# Fitting a minibinder to a Pseudovibrio phage protein

This site mixes exposed strand edges, which offer backbone hydrogen bonds, with hydrophobic side chains set among lysines and arginines. A binder has to cover the nonpolar surface without leaving buried polar groups unpaired. The target is a phage virion morphogenesis family protein from Pseudovibrio, or possibly one domain of it.

Target sequence: MITLSLDSKGFIAAIEDVAGRVEDTATVHDIIGEVLLDETKERIREEKAPDGSSWPALHPVTLDNRRSKSGILRDTGELFRSIHKNSSAAKAEVGTNLNHPKVWVNQYGATIRPRRVPFLLIPYMGGKLAAKQITIPARPYIGIGRGDEELVKETLEGYLEGYLEE

Starting minibinder, 67 residues: QPDVVHFIPPDVDDDDPEAVEAFMERQAERLAAEGGDDEYDDAAPAEERAYVLLDNPDDYDIEPLSR

Modelled complex:
Amino acid sequence: MITLSLDSKGFIAAIEDVAGRVEDTATVHDIIGEVLLDETKERIREEKAPDGSSWPALHPVTLDNRRSKSGILRDTGELFRSIHKNSSAAKAEVGTNLNHPKVWVNQYGATIRPRRVPFLLIPYMGGKLAAKQITIPARPYIGIGRGDEELVKETLEGYLEGYLEE
Amino acid sequence: QPDVVHFIPPDVDDDDPEAVEAFMERQAERLAAEGGDDEYDDAAPAEERAYVLLDNPDDYDIEPLSR
């Protein structure tokens, strides 16, 4: 099974002074997980990689308006719905356990070549598209994003202020 | 470089690799004679459609581009 995830350990040192002031470490990681999950899904909706760069465009042929609303990682996408958080006292994770090659193919890109036949054949418009190889560029969706660390710190600080004022 | 992609119409027997290759050769000759520079239109839908190949990954060599 191929699994893709990110976790909070990648920036714990940067937030340790704020995180250490919350006695319940499970709550700290639950907050971190929620922030990272929300930001991950928002970047997918914006079609951006965690580093802030835009994904390569998928299009150039648009025959009518019926295809103009489709986003990369599709609204009906099994992959998008599979992205979840998992948190404990030890860490927060955001990722997917979907068992399908598109999980890593979207993240890293791929070149696809035939094994037993001279070319790929893909159904298209009543016929087939034929090619000796097809390249899917990387469209990363899992990773610590630009600004995630700062948003986590701000969220934890806001939680601390509410907690202390009770 | 974009991948080279050909549209194979349904009247070509796609179970016959020689028929498909012959069609691609005729198409390439036609485009060369016309100075054809529109081949990139066929490559764009190929990327979008290639995800269907991933439903049967054992049929293909699928190599990551690496990060």
């Amino acid at each position: 099974m191929i699994t893709l995830s990110l976790d909070s350990k990648g920036f714990i040192a940067a937030i340790e002074d704020v995180a250490g002031r919350v006695e319940d470490t499970a709550t700290v990681h639950d907050i971190i997980g929620e922030v990272l999950l929300d930001e991950t899904k928002e970047r997918i909706r914006e079609e951006k990689a965690p580093d802030g760069s835009s994904w390569p465009a998928l299009h150039p042929v648009t025959l009518d308006n019926r295809r103009s609303k489709s986003g990369i990682l599709r609204d009906t996408g099994e992959l998008f719905r599979s992205i979840h958080k998992n948190s404990s006292a030890a860490k927060a994770e955001v990722g997917t356990n979907l068992n399908h090659p598109k999980v890593w193919v979207n993240q890293y890109g791929a070149t696809i070549r035939p094994r037993r036949v001279p070319f790929l054949l893909i159904p298209y418009m009543g016929g087939k598209l034929a090619a000796k190889q097809i390249t899917i560029p990387a469209r990363p969706y899992i990773g610590i994003g630009r600004g995630d660390e700062e948003l986590v710190k701000e969220t934890l600080e806001g939680y601390l202020e509410g907690y202390l004022e009770e | 470089q974009p991948d080279v992609v050909h549209f194979i119409p349904p009247d070509v027997d796609d179970d016959d690799p020689e028929a498909v290759e012959a069609f691609m050769e005729r198409q390439a000759e036609r485009l060369a004679a016309e100075g054809g520079d529109d081949e990139y239109d066929d490559a764009a839908p190929a990327e979008e459609r290639a995800y269907v190949l991933l439903d049967n990954p054992d049929d293909y060599d699928i190599e990551p581009l690496s990060r």

All structures and outcomes here are computed predictions, plausible but untested by experiment.

The binder's first strand pairs with target K128 and A130, and its first helix covers target F119. Its second helix runs from target H59 toward K102, and its second strand pairs with target T111 and R113. Each mutant is made from and compared with the parent sequence, the best design so far. Changes carry forward only where stated.

## The second helix and the flanking strands

F7→Q/A44→G/A46→D/L65→F is expected to be a much weaker binder. Binder D46 gains a salt bridge to target R139 and binder F65 reaches target Y108, but glutamine at 7 loses the ring's contacts with target Y124 and G127. That loss, or glycine loosening the helix, may outweigh the gains.

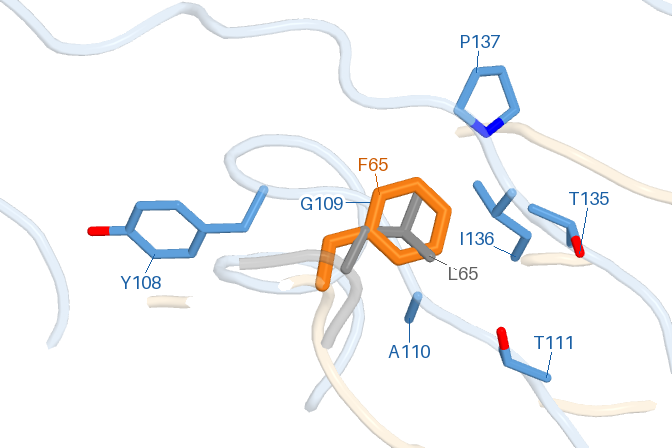
L65→F near target Y108, G109 and T135, with the old side chain gray, the new one orange and target residues blue. In every panel, a dashed line is a polar contact in that particular model; only those that persist from model to model count as bonds in the text.

D42→L/E47→S/R49→L/Y51→E gives a weaker predicted binder. Leucine at 42 finds target H59, but serine at 47 drops the salt bridge to target R139. Glutamate at 51 gives up tyrosine's packing and its hydrogen bond to target N106, probably leaving the helix less well seated.

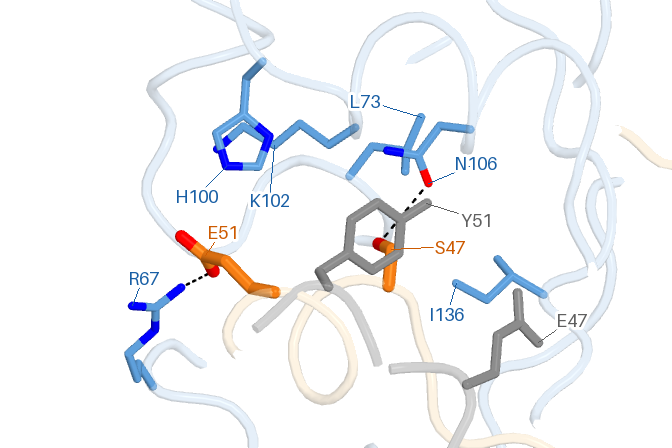
E47→S/Y51→E near target K102, N106 and I136, with the old binder overlaid on the new pose.

With A46→L/E47→L/Y60→E/L65→V, a much weaker binder is expected. No reliable placement emerges, so the new contacts are unknown. One possible cost is putting a charge where binder Y60 lies against the hydrophobic target residues I112 and L120.

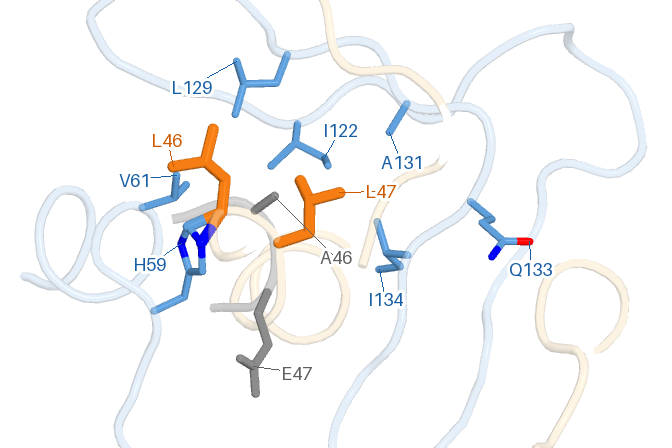
A46→L/E47→L with target I122, L129 and I134.

A46→M/E47→F/R67→F is expected to weaken binding. Methionine reaches target I122, L129 and I134, which alanine only grazes, while position 67 stays peripheral. Phenylalanine at 47 exchanges the salt bridge for packing around target T135, and its bulk may fit poorly there.

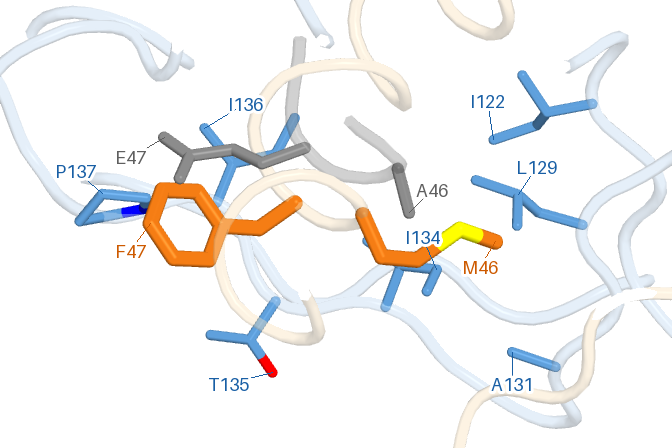
A46→M/E47→F beside target I122, I134 and P137.

F7→L/R49→M/L65→V leaves predicted binding about the same. Binder positions 7 and 49 both loosen their hold on target Y124. Valine at 65 keeps the backbone pairing with target G109 and extends it to Y108, which may compensate.

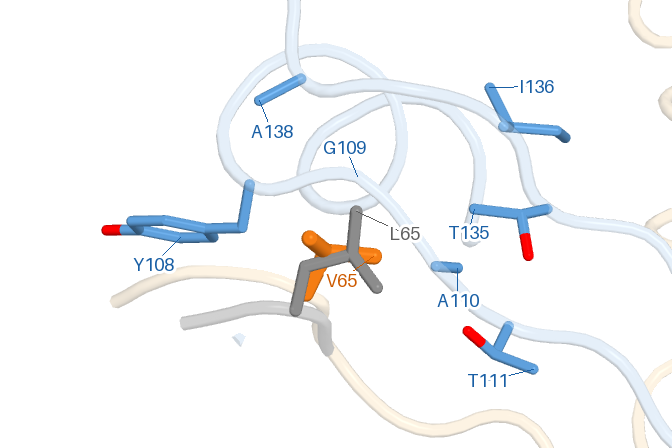
L65→V beside target Y108, G109 and A110.

The mutant E21→K/P45→A/E47→V/L54→S is expected to be a far weaker binder. Its position on the target is uncertain. Serine probably cannot replace binder L54 against target K102 and V105, and valine at 47 favors a helix less than glutamate does.

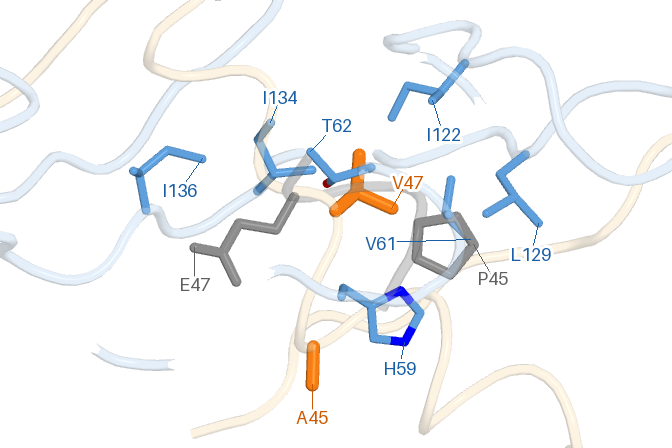
P45→A/E47→V with target H59, V61 and I136.

For H6→F/A44→L/E47→D/D61→E, the prediction is a much weaker binder. Aspartate at 47 keeps the salt bridge to target R139 but no longer reaches target L58. Position 61 loses its salt bridge to target R115, and binder D3 loses its hydrogen bonds to target T135. These scattered losses may add up.

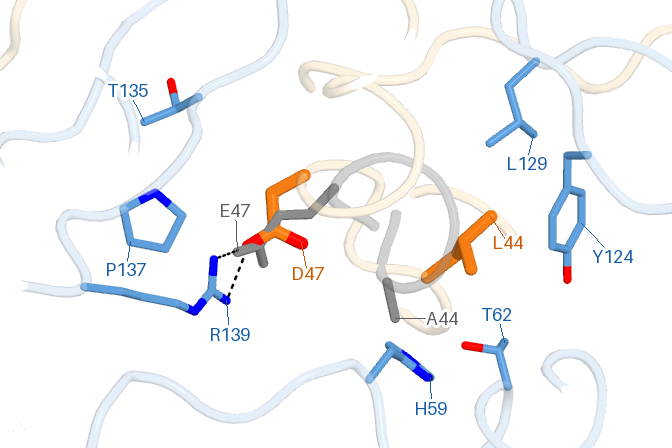
A44→L/E47→D near target H59, P137 and R139.

## Around the target's H59 loop

E48→D/D55→L/D59→Q is expected to be a weaker binder. Aspartate at 48 gains hydrogen bonds to the target's H59 backbone and T62, and position 59 pairs with the backbone of target R115. Leucine at 55, however, gives up the hydrogen bond to target H100, a plausible cost.

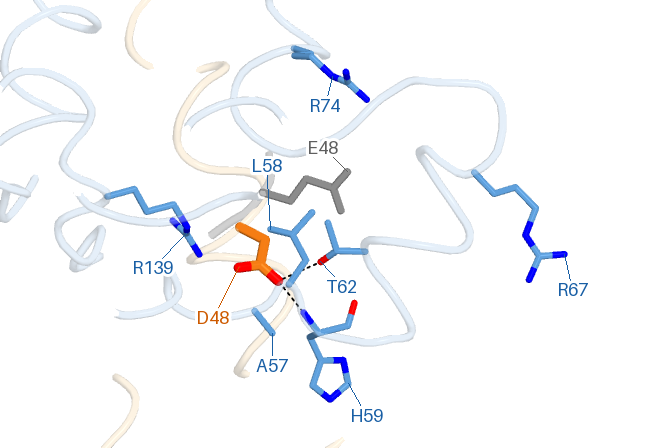
E48→D beside target L58, H59 and T62.

P45→I/E47→A/E48→D/E63→S is expected to be a stronger binder and becomes the parent sequence. Isoleucine keeps proline's contact with target Y124 and adds target H59 and V61. Binder D48 again bonds to target H59 and T62, while serine at 63 preserves the strand pairing.

Alanine at 47 gives up the salt bridge to target R139, so that bridge appears dispensable here. Because E48→D also occurs in the preceding, weaker prediction, its new bonds do not guarantee a gain. They may work together with the broader packing at 45.

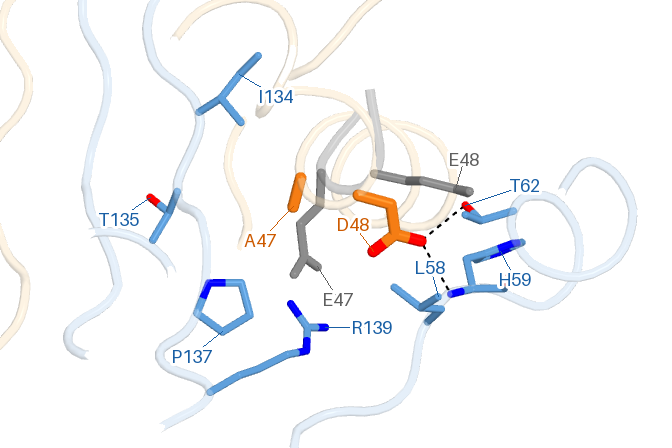
E47→A/E48→D near target H59, T62 and R139.

A much weaker binder is predicted for V4→F/I45→L/A47→S/A50→L. Leucine at 45 leaves isoleucine's partners for target I134, and leucine at 50 loses alanine's contact with target I136. Binder D3 also lets go of target T135. A larger residue touching less suggests that the helix no longer sits as closely.

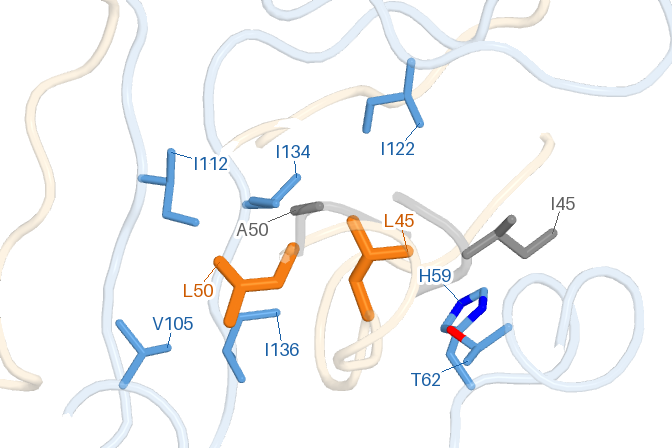
I45→L/A50→L near target H59, I134 and I136, with the old binder overlaid on the new pose.

## The hydrophobic face and its rim

D14→E/R49→V/L53→I/D58→S yields a weaker predicted binder. Positions 14 and 53 keep their partners, but valine at 49 trades target Y124 and a hydrogen bond to the target's P123 backbone for contact with I122. Binder L54 also slips off target P101 and K102. The new β-branched residues may suit the helix poorly.

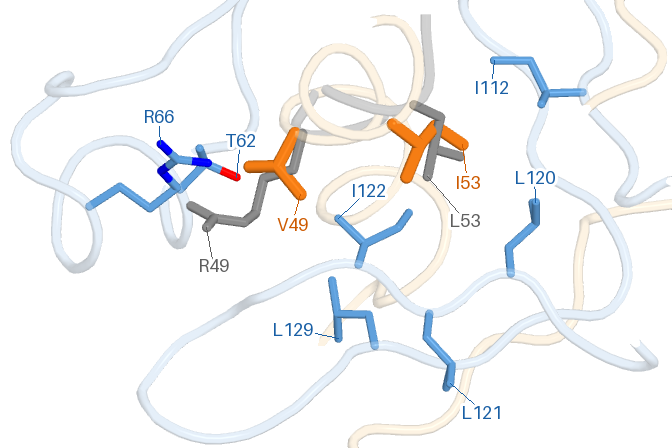
R49→V/L53→I near target I112, L120 and I122.

F7→H/P17→I/L54→R is expected to bind much more weakly. The binder shifts, and arginine at 54 leaves leucine's patch on target P101, K102 and V105 to lie near the like charge of target R67. Histidine at 7 retains only target L129. Both sites seem to prefer nonpolar side chains.

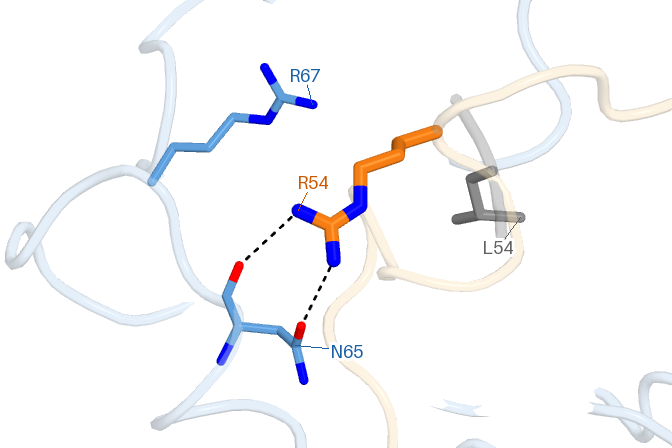
L54→R near target N65 and R67, with the old binder overlaid on the new pose.

With D3→Y/Y51→V/D61→W, the expectation is a weaker binder. Tyrosine at 3 loses aspartate's hydrogen bonds to target T135. Valine at 51, short and lacking a hydroxyl, keeps target K102 but loses V105, N106 and I136. Tryptophan replaces the salt bridge to target R115 with packing.

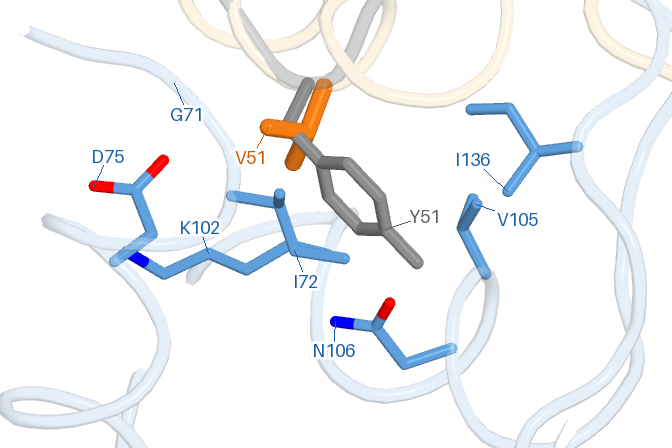
Y51→V beside target K102, V105 and N106.

V20→L/V52→F/D61→W/R67→M is expected to bind about as well as the parent sequence. The larger residues at 20 and 52 reach target L121 and P123 respectively, without net benefit. Tryptophan at 61 again rests on target R115, which suggests that the previous mutant suffers mainly at positions 3 or 51.

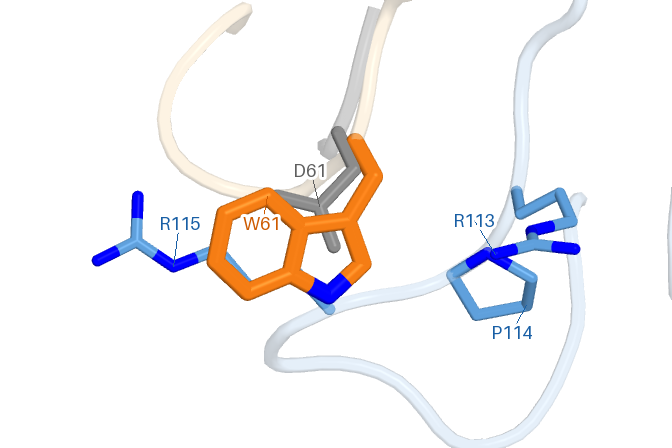
D61→W beside target R113, P114 and R115.

D3→Y/A50→I/P57→Y makes a far weaker predicted binder. No dependable complex is obtained. Binder A50 already meets target I136, so isoleucine may crowd it, though losing the aspartate at 3 or the proline against target P101 could also matter.

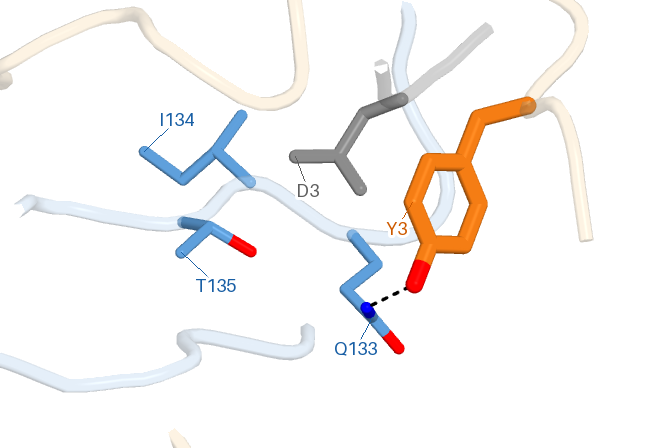
D3→Y with target Q133, I134 and T135.

After D14→P/D48→E/D61→E/S63→E, expected binding is essentially unchanged. Glutamate at 48 makes the same hydrogen bonds as aspartate. Salt bridges to target K128 and R115 disappear while binder E63 forms one with target R113, perhaps a partial offset.

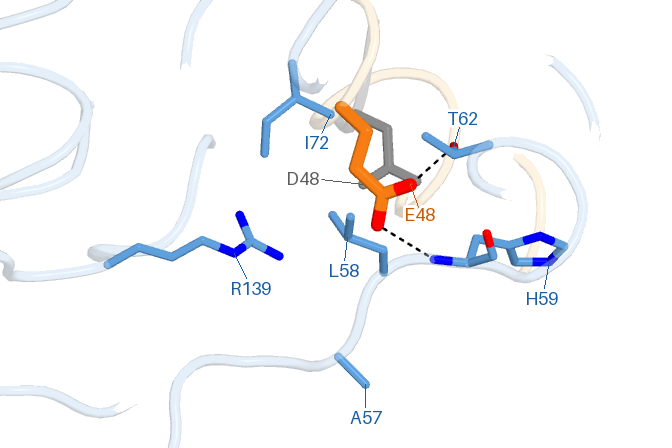
D48→E near target H59, T62 and I72.

D42→E/A47→G/L53→A is expected to be a much weaker binder. It cannot be placed with confidence. Alanine is probably too short to cover target I112, L120 and I122 as binder L53 does, and glycine may destabilize the helix.

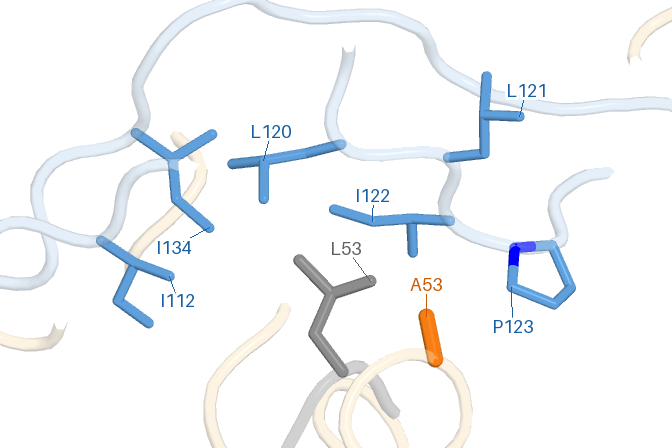
L53→A with target I112, L120 and I122.

## The binder's tail and polar contacts

H6→Y/D42→L/L65→R is expected to be a stronger binder and becomes the parent sequence. Positions 6 and 65 keep their backbone bonds to target A130 and G109 respectively, and position 42 still only brushes target L129, so local contacts do not explain the gain. Elsewhere, binder D59 pairs with target R116 and joins binder Y60 against target V117, which may help.

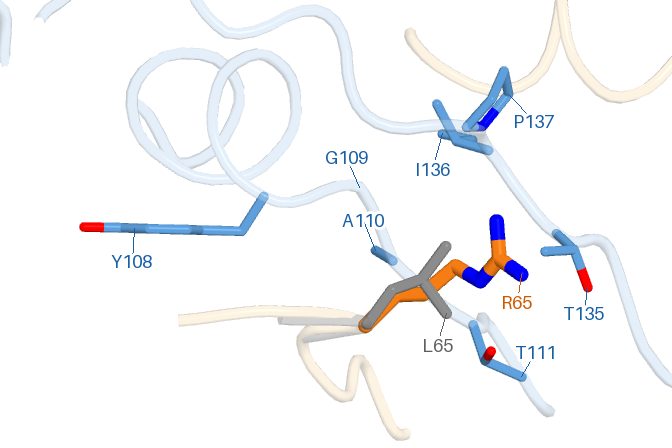
L65→R beside target G109, A110 and T135.

D48→E/R49→E/D58→S/S63→V is predicted to be a comparable binder, so the parent sequence stays. Glutamate at 48 again keeps the bonds to target H59 and T62, and valine at 63 keeps the pairing with target T111. Glutamate at 49 loses the bond to target P123 but still touches Y124, suggesting that arginine is not essential.

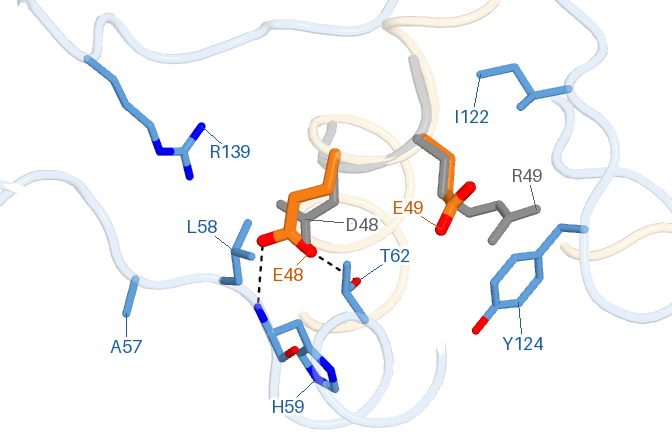
D48→E/R49→E near target H59, T62 and Y124.

## The whole interface

The best design carries H6→Y/D42→L/P45→I/E47→A/E48→D/E63→S/L65→R and is expected to be a much stronger binder than the starting design.

Final sequence: QPDVVYFIPPDVDDDDPEAVEAFMERQAERLAAEGGDDEYDLAAIAADRAYVLLDNPDDYDISPRSR

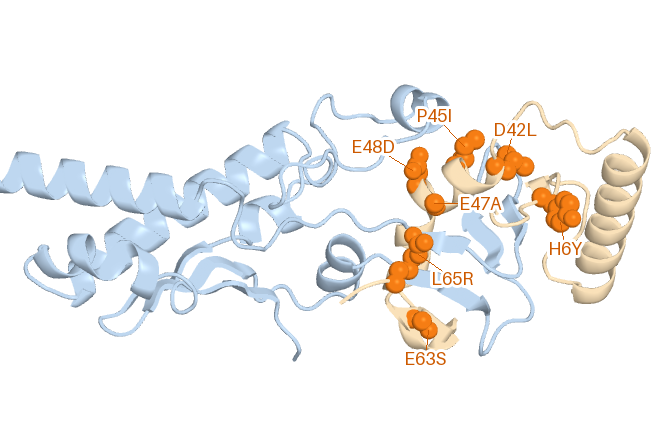
The final complex, with the target pale blue, the binder pale orange and side chains that differ from the start as orange spheres.

Because changes always come in groups, preferences at single positions are inferences. The predictions favor a closely seated helix with a hydrophobic face: isoleucine at 45 against target V61 and Y124, leucine at 53 against target I112, L120 and I122, and leucine at 54 against target V105. Tyrosine at 51 supplies both packing and a hydrogen bond, while alanine suits 47 and 50.

Around this face, they favor phenylalanine at 7, either acidic residue at 48 for target H59 and T62, and aspartates at 3 and 55 for target T135 and H100 respectively. Binder positions 6, 61, 63 and 65 pair through their backbones and accept varied side chains. The predictions disfavor bulk at 47 or 50, smaller residues at 51 or 53, polar or charged replacements for binder L54 or Y60, and glycine in the second helix.